# Tuning a minibinder against a Chryseobacterium protein

The target was a nucleotidyltransferase-like protein from Chryseobacterium, possibly a single domain of it. Its binding site combined a largely hydrophobic helical face with neighbouring strands and loops that carried acidic side chains.

Target sequence: MLNEILKKLSEKENLVFVGSVSLMLQGFDVEPKDIDIVVTDLNNLENYTEYETDSKFSFSGKRAYILGEICIDIFIEDELPEYTTINGLKCETIFCMKRYYYIILPLVDSYWQNVIKSKLKILK

Starting binder, 89 residues: SDEQMRDLIRMKKVKDKLKKESPEFAKAYDLLLRILVRKHLRGIDLIEFLRTRGAKALAKAWRRNYGGKPFSDEDARKIIDRFMEVLDQ

Predicted complex (target, then binder):
């Protein structure tokens, strides 16, 4: 189910997986609860139900429910993050993720600081 | 760099101050933060980016994410100008 959703999303050229899906695909021991993606437009995403962003950490995003409980967080950006390709899936590089986490760590509240510190320990 | 991190922290403090005047400043900061972090990762001067391209970046991000009501390039310019005015204090 998850892998089929990931393959379908990857048909879009200007889409990069970020967050826990990117970590899972790069071999980390994580179980994604949401699918986080960065896109440069919303083309070919019209089959997903759109709703207001429900992310405590999201800067801008939309969610869609797909086959039950999986939420897709869509971040619309001017350009794609640096990525590597794993089995045809574009994933934000670990280096880019680590630098991003170090930069935002002092900018978020204590709840998210603890989450980010935990993720940084995993990424060491 | 440490100096670039200081700029990001100053920007957060300015946003916290300005949201008391209008919630639009918090919304604008939320849209800009990811963009600014990416520019930082590419070594781009964040203050110069805000001065030269910040309004266009904000307007584009706002219209894509807070659609429904008009938000012009001038609306974004006013927000960026006020933000920069306080940042320079």
């Amino acid at each position: 189910m998850l892998n089929e959703i990931l393959k379908k999303l990857s048909e879009k050229e200007n889409l990069v997986f970020v967050g826990s899906v990117s970590l899972m695909l790069q071999g980390f021991d994580v179980e994604p609860k949401d699918i986080d993606i960065v896109v440069t437009d919303l083309n070919n995403l019209e089959n997903y139900t759109e709703y207001e962003t429900d992310s405590k950490f999201s800067f801008s995003g939309k969610r869609a429910y797909i086959l039950g409980e999986i939420c897709i967080d869509i971040f619309i950006e001017d350009e794609l993050p640096e990525y590597t390709t794993i089995n045809g899936l574009k994933c934000e590089t670990i280096f880019c993720m680590k630098r991003y986490y170090y930069i935002i760590l002092p900018l978020v509240d204590s709840y998210w600081q603890n989450v980010i510190k935990s993720k940084l320990k995993i990424l060491k | 760099s440490d100096e670039q991190m200081r700029d990001l922290i100053r920007m957060k403090k300015v946003k916290d101050k300005l949201k008391k005047e209008s919630p639009e400043f918090a919304k604008a900061y939320d849209l800009l933060l990811r963009i600014l972090v990416r520019k930082h990762l590419r070594g781009i001067d964040l203050i110069e980016f805000l001065r030269t391209r910040g309004a266009k970046a904000l307007a584009k991000a706002w219209r894509r994410n807070y659609g429904g009501k008009p938000f012009s390039d001038e609306d974004a310019r006013k927000i960026i100008d006020r933000f920069m005015e306080v940042l320079d204090q």

At the start, the binder's first helix lay against target Ile103 and Leu107. Its second helix reached target Phe59, Tyr100, Glu77 and Glu79, among others, and its third touched target Ile76.

All structures and binding changes described here were computed predictions, not experimental observations. Each mutant carried one mutation in the binder and was compared with the baseline, the best design up to that point.

## 1. Arg64 to Val

The model said Arg64 to Val weakened the interface. In the binder's third helix, Arg64 had rested against target Ile76. Valine is hydrophobic but much shorter, so it may have lacked the reach. The mutant could not be placed reliably on the target, which left that explanation tentative.

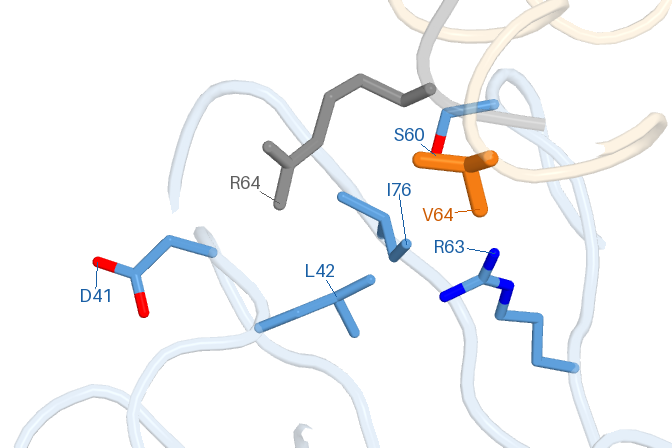
Arg64 to Val near target Asp41, Leu42, Ser60, Arg63 and Ile76, with the old side chain in gray, the new one in orange and target residues in blue. These views use one predicted model apiece and draw its polar contacts as dashes; the text follows the consensus of the predictions, so the two can differ.

## 2. Arg42 to His

With Arg42 to His, predicted binding went down. From the second helix, Arg42 had lain along target Glu79, formed a salt bridge with it and hydrogen-bonded to the backbone of target Leu80. Histidine is shorter and mostly uncharged, so it probably could not do the same work, although the mutant's pose was uncertain.

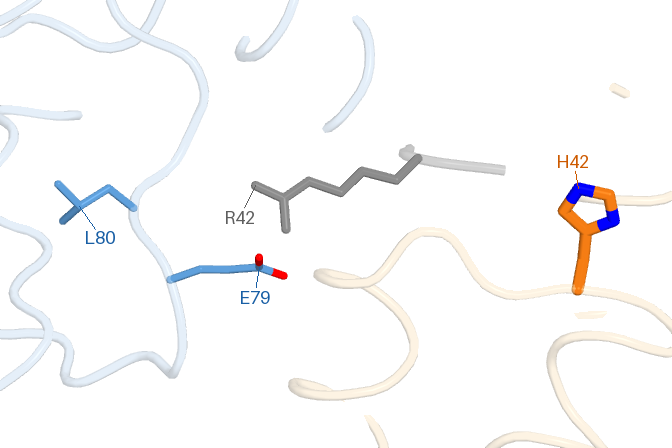
Arg42 to His, laid onto the baseline pose, with target Glu79 and Leu80.

## 3. Lys12 to Ile

The predicted effect of Lys12 to Ile on binding was negative. Lys12, in the first helix, had leaned on target Leu107. Lysine's flexible carbon chain can cover a hydrophobic neighbour while its charge stays in water, which a stiff, branched isoleucine may have failed to imitate. No dependable pose was available to check this.

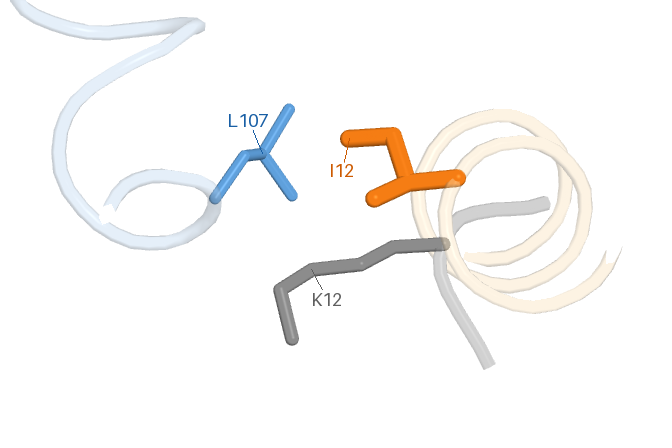
Lys12 to Ile beside target Leu107.

## 4. Lys12 to Arg

According to the model, Lys12 to Arg weakened the interface. Arginine preserved the length and charge that isoleucine had lacked, so those properties alone did not seem sufficient. Lysine's slender shape may have suited target Leu107 better than either replacement, but this pose was also doubtful.

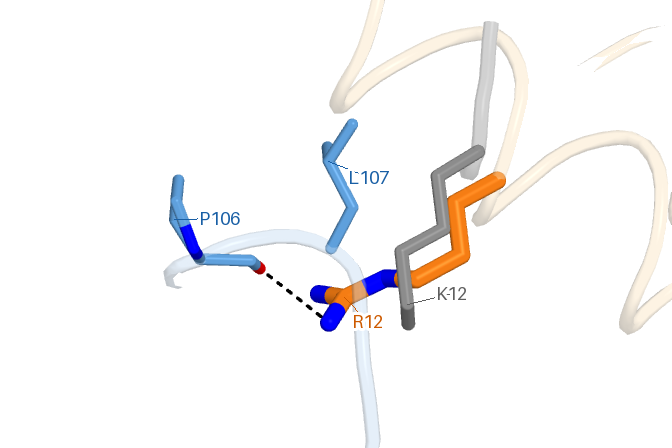
Lys12 to Arg with target Pro106 and Leu107.

## 5. Ile35 to Val

Predicted binding stayed about level with Ile35 to Val. Ile35 sat in the second helix without a lasting target contact, so trimming one methyl group plausibly cost little. The mutant's placement was unreliable, and the baseline was retained.

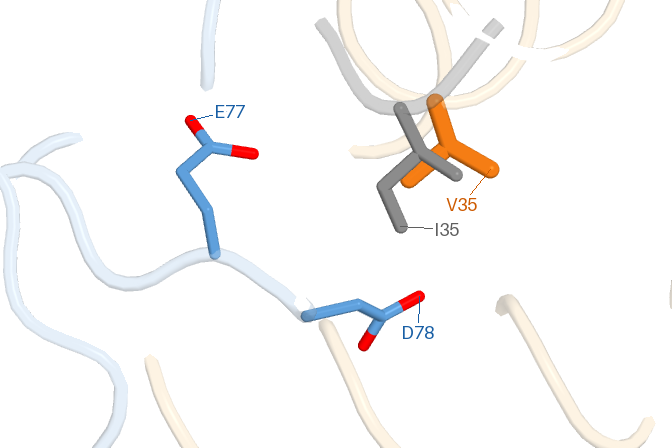
Ile35 to Val with target Glu77 and Asp78.

## 6. Met5 to Asp

The computed effect of Met5 to Asp on binding was positive. Met5, early in the first helix, had touched target Ile103, whereas Asp5 made no persistent contact. The contacts did not explain the gain, though a polar residue may have suited this spot better than methionine. This mutant became the baseline.

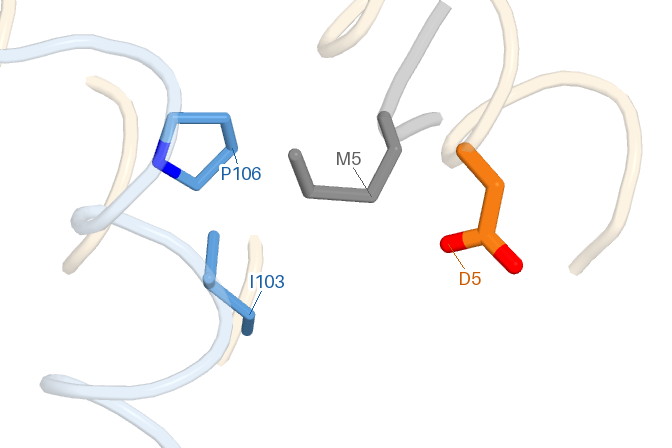
Met5 to Asp with target Ile103 and Pro106.

## 7. Leu8 to Met

The model said Leu8 to Met greatly weakened the interface. In the baseline, this first-helix leucine had nestled against target Ile103 and Leu107. Methionine is also hydrophobic, but it is unbranched and more flexible, and may have fitted that surface less snugly. The mutant yielded no trustworthy pose to support this reading.

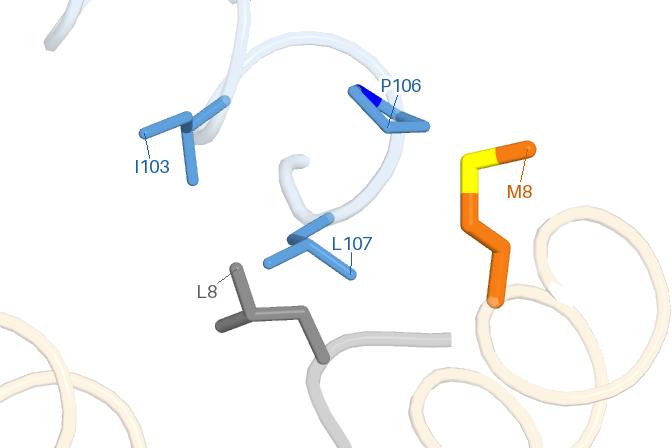
Leu8 to Met, laid onto the baseline pose, with target Ile103, Pro106 and Leu107.

## 8. Lys19 to Tyr

For Lys19 to Tyr, predicted binding stayed roughly where it was. The first-helix lysine had formed a salt bridge with target Asp109, while tyrosine found no regular partner.

The pose also shifted. Binder Ile9 met target Pro106, binder Lys27 paired with target Glu52, and binder Arg34 hydrogen-bonded to the backbone of target Ile76. Meanwhile, Arg34 left target Phe75 and Tyr100, and binder Leu33 left target Leu107. Gains and losses apparently cancelled, and the mutation was not kept.

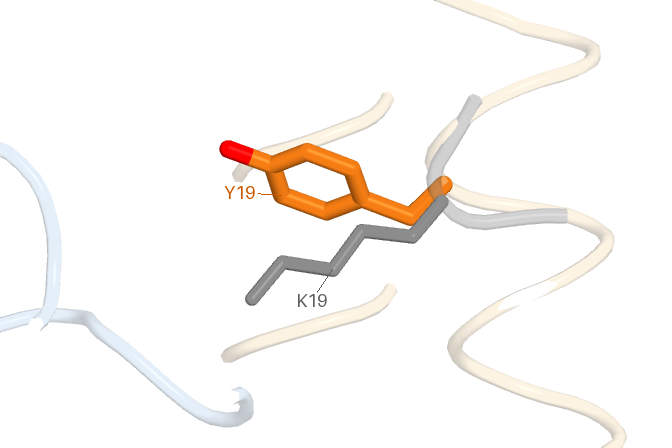
Lys19 to Tyr, with the old binder laid onto the new pose and no target residue near enough to draw.

## 9. Asp5 to Gln

The predicted effect of Asp5 to Gln on binding was strongly positive. Asp5 had made no stable contact, but Gln5 hydrogen-bonded to the backbone of target Ile103. Glutamine is longer than aspartate and, unlike aspartate or methionine, has an amide that can donate to a backbone carbonyl.

The pose shifted, with the same gains and losses elsewhere as in the Lys19 to Tyr mutant. Because those had brought no net benefit there, the new hydrogen bond was the likelier cause. Gln5 was carried forward in the new baseline.

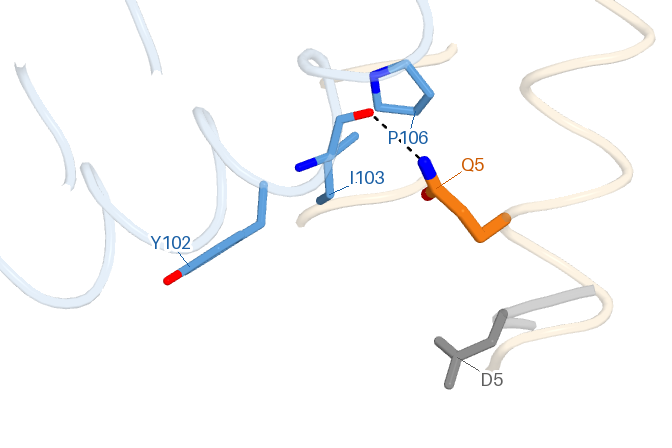
Asp5 to Gln with target Tyr102, Ile103 and Pro106.

## 10. Leu41 to Ala

In the model, Leu41 to Ala greatly strengthened the interface. Leu41, in the second helix, had pressed against target Arg99 and Ile103. Alanine gave up that packing but preserved the backbone hydrogen bond to Arg99.

Elsewhere, binder Arg34 reached target Gly61, and binder Arg64 and Asn65 hydrogen-bonded to the backbones of target Thr40 and Ile76, respectively. Leucine may have acted as a wedge whose removal let the rest of the binder settle. This mutant, carrying Gln5 and Ala41, became the baseline.

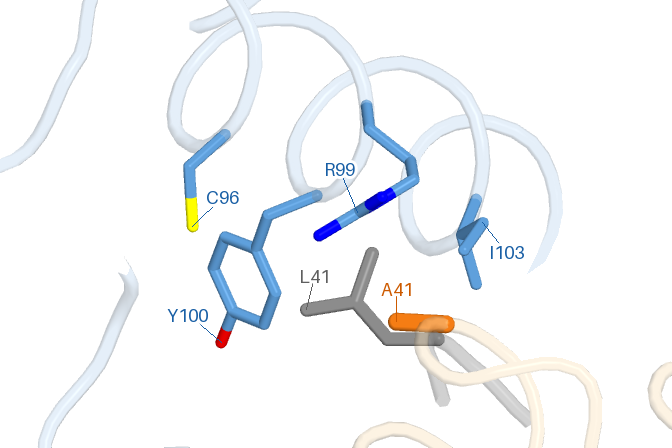
Leu41 to Ala with target Cys96, Arg99, Tyr100 and Ile103.

## 11. Ile79 to Val

With Ile79 to Val, expected binding fell. Neither side chain at this position in the binder's fourth helix kept up contact with the target, so the interface offered no explanation. The smaller residue may have loosened the binder's own packing.

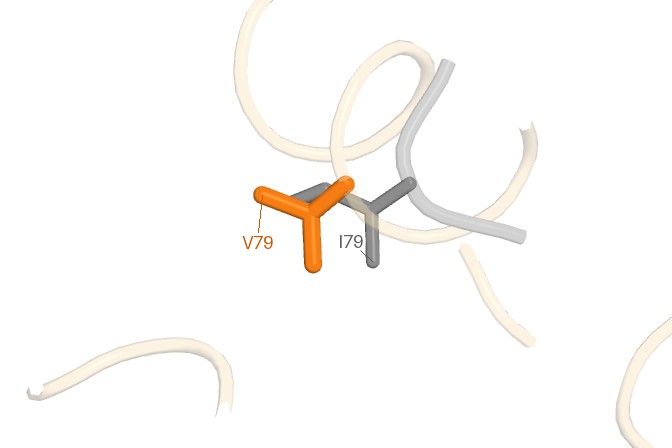
Ile79 to Val, with no target residue near enough to draw.

## 12. Leu33 to Ile

The modelled effect of Leu33 to Ile on binding was negative. Both second-helix side chains sat against target Phe59. The mutant even added a hydrogen bond from binder Lys12 to the backbone of target Leu107, and a contact between binder Val37 and target Ile104. The contacts thus left the decline unexplained, although isoleucine's branching close to the backbone tends to suit helices less well.

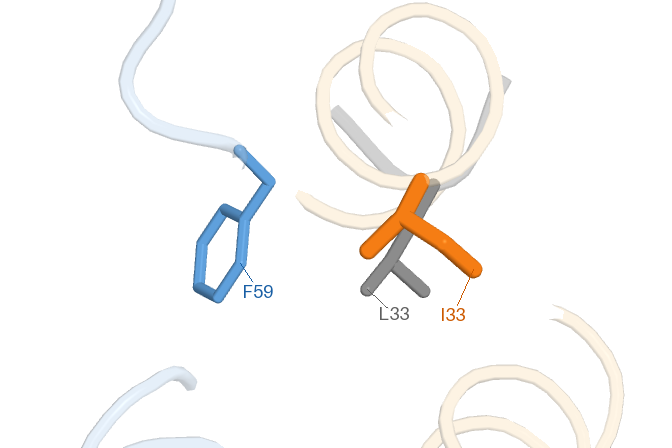
Leu33 to Ile beside target Phe59.

## 13. His40 to Leu

The model said His40 to Leu weakened the interface. Like the histidine, leucine touched target Ile103 from the second helix. Binder Arg34 gained a hydrogen bond to the backbone of target Ser60, while binder Val37 and Asn65 met target Ile104 and Ile76, respectively. None of this accounted for the drop. Histidine's polar ring may have suited the position better than a purely greasy side chain.

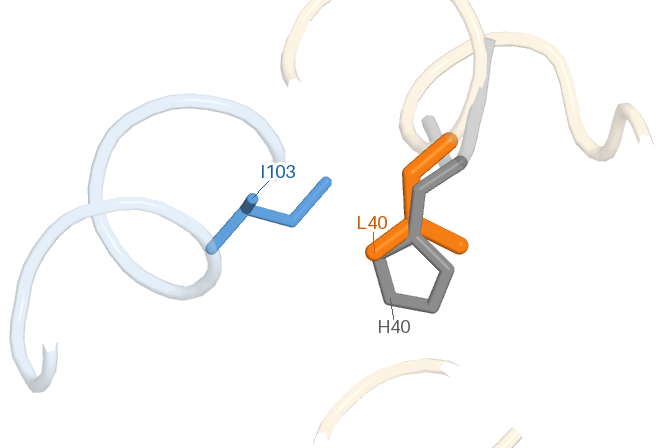
His40 to Leu beside target Ile103.

## 14. Ile9 to Glu

For Ile9 to Glu, predicted binding went down. Glutamate still lay against target Pro106 and Leu107 from the first helix, but brought a charge to a nonpolar patch. Further away, binder Asp30 and Arg64 lost their hydrogen bonds to target Ser58 and Thr40, respectively, and binder Arg34 left target Gly61. A poorer local fit may have unsettled those contacts.

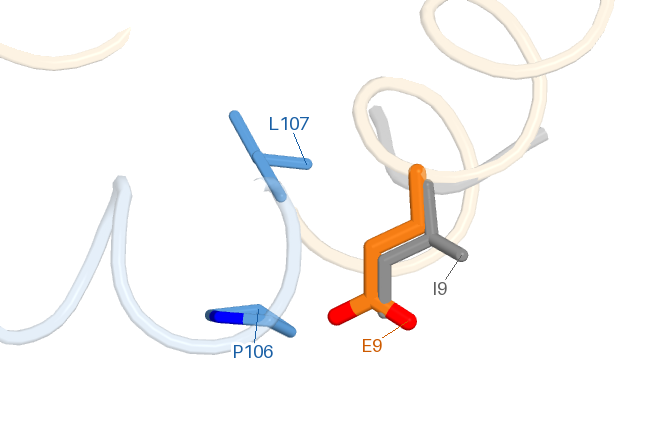
Ile9 to Glu with target Pro106 and Leu107.

## 15. Asp30 to Tyr

The predicted effect of Asp30 to Tyr on binding was strongly negative. Asp30, in the second helix, had touched and hydrogen-bonded to target Ser58. Tyrosine instead lay against target Phe59 and Ser60, and the pose shifted.

Binder Val37, Arg38 and Ala41 gained packing with target Ile103, Pro81 and Arg99, respectively. However, binder Lys15 lost its own hydrogen bond to Ser58, binder Ile9 left target Pro106, and binder Arg34 left target Gly61. The large ring probably displaced a polar fit that the added packing could not replace.

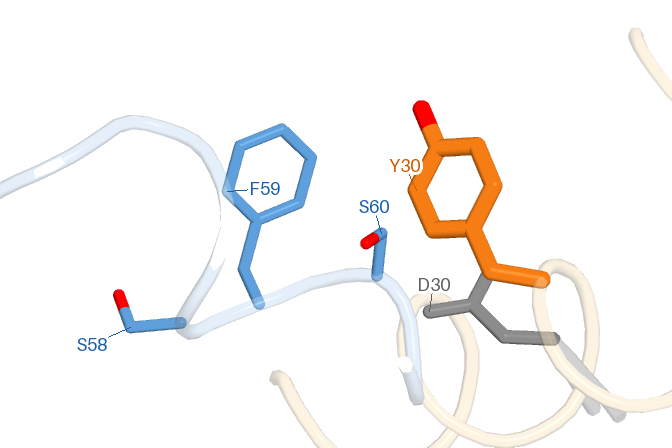
Asp30 to Tyr with target Ser58, Phe59 and Ser60.

## 16. Ile9 to Leu

According to the model, Ile9 to Leu greatly weakened the interface. Leucine retained the contact with target Leu107 but missed target Pro106. Binder Arg64 lost its hydrogen bond to target Thr40 and its salt bridge with target Asp78. Binder Lys39 paired with Asp78 instead, and binder Arg34 touched target Ser60.

Leucine fared worse here than the charged glutamate had, which suggested that shape and reach to Pro106 mattered more than hydrophobicity alone.

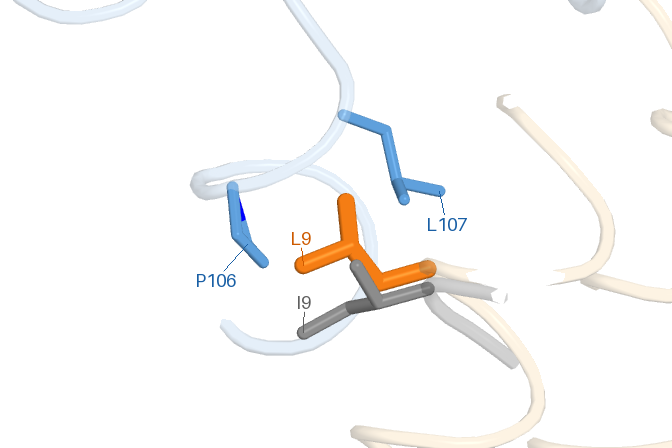
Ile9 to Leu with target Pro106 and Leu107.

## 17. Arg42 to Ile

With Arg42 to Ile, predicted binding dropped sharply. Isoleucine could offer neither the salt bridge to target Glu79 nor the hydrogen bond to target Leu80, and it held no consistent target contact.

Binder Asp30 also lost its hydrogen bond to target Ser58, and binder Arg34 left target Gly61. Binder Asn65 switched its backbone hydrogen bond from target Arg63 to Lys62, and binder Tyr66 met target Glu52. These changes evidently did not compensate for the missing charged anchor.

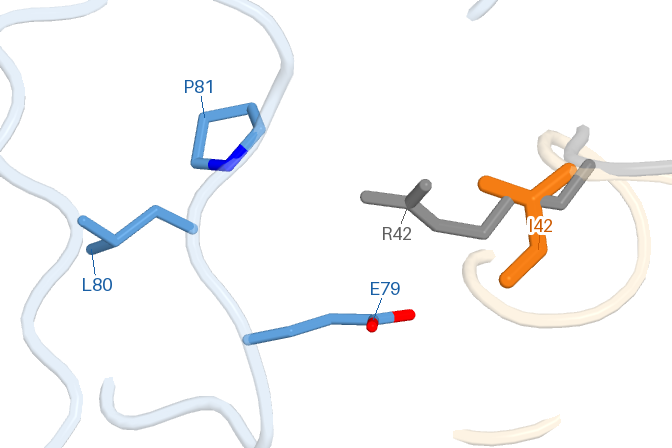
Arg42 to Ile with target Glu79, Leu80 and Pro81.

## 18. His40 to Phe

The computed effect of His40 to Phe on binding was strongly negative. Phenylalanine still contacted target Ile103, but the neighbouring binder Ala41 lost its backbone hydrogen bond to target Arg99. Binder Asp30 lost its bond to target Ser58, and binder Lys39 replaced Arg64 in the salt bridge with target Asp78.

Both nonpolar replacements for histidine had now scored below it in predicted binding. The bulkier ring may additionally have nudged the second helix out of place.

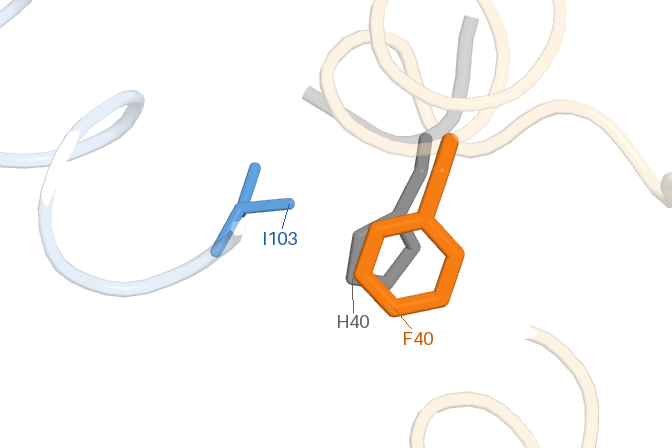
His40 to Phe beside target Ile103.

## 19. Arg42 to Leu

The model said Arg42 to Leu greatly weakened the interface. Leucine only grazed target Glu79 and could not reproduce arginine's polar bonds. Binder Lys15 and Asp30 both let go of target Ser58. In exchange, binder Lys39 formed a salt bridge with target Asp78, while binder Tyr66 and Lys69 engaged target Glu52.

Histidine had cost less here than isoleucine or leucine, consistent with a position that preferred polarity and, above all, a long cationic side chain.

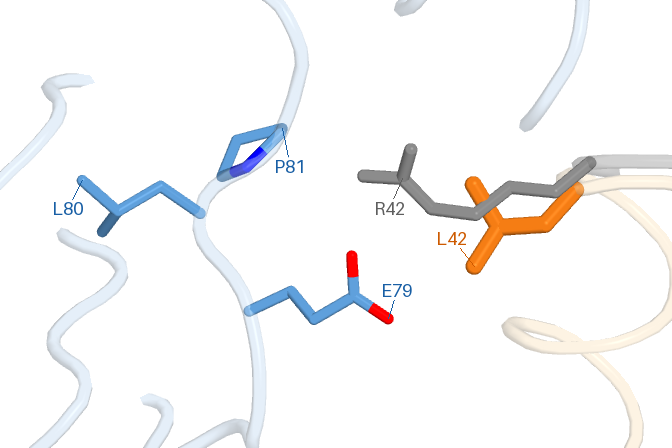
Arg42 to Leu with target Glu79, Leu80 and Pro81.

## The final design and what the target favored

The best design was the mutant from step 10, which differed from the start by Met5 to Gln and Leu41 to Ala. Its predicted binding was far better than the starting design's, and its interface was modelled with confidence.

Final binder: SDEQQRDLIRMKKVKDKLKKESPEFAKAYDLLLRILVRKHARGIDLIEFLRTRGAKALAKAWRRNYGGKPFSDEDARKIIDRFMEVLDQ

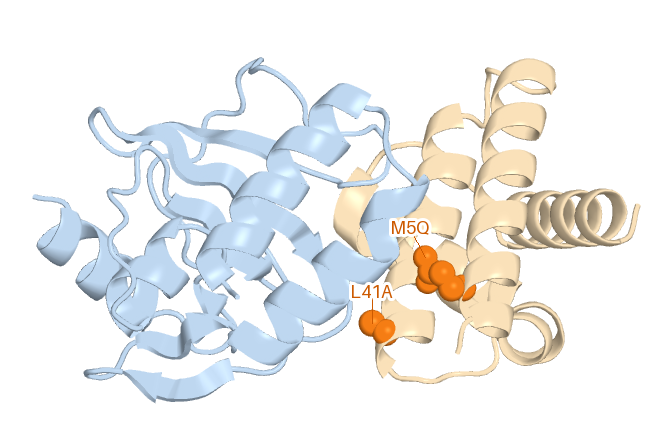
The whole final complex, with the target in pale blue, the binder in pale orange and the side chains changed from the start as orange spheres.

Along the target's helical face, the predictions favored specific shapes: binder Leu8, Ile9 and Lys12 against target Leu107, with Ile9 also covering target Pro106. Around target Ile103, they favored a hydrogen-bonding glutamine at binder position 5 and a polar histidine at 40. At position 41, a small alanine was preferred, with its backbone bonded to target Arg99.

At the target's acidic strand and loop, the predictions favored arginines. Binder Arg42 held target Glu79 and Leu80, and binder Arg64 held target Asp78, Ile76 and Thr40. Binder Arg34 and Arg38 paired with target Glu77, though neither was mutated. At the target loop containing Ser58 and Phe59, the preferred binder residues were a short, polar Asp30 and a hydrophobic Leu33.

The predictions argued against replacing the tested arginines with shorter side chains, putting bulky nonpolar residues at binder positions 30, 40 or 41, and assuming that similar residues were interchangeable at 8, 9, 12, 33 or even the non-contacting 79. Overall, they favored side chains that fitted locally while preserving the polar bonds across the rest of the interface.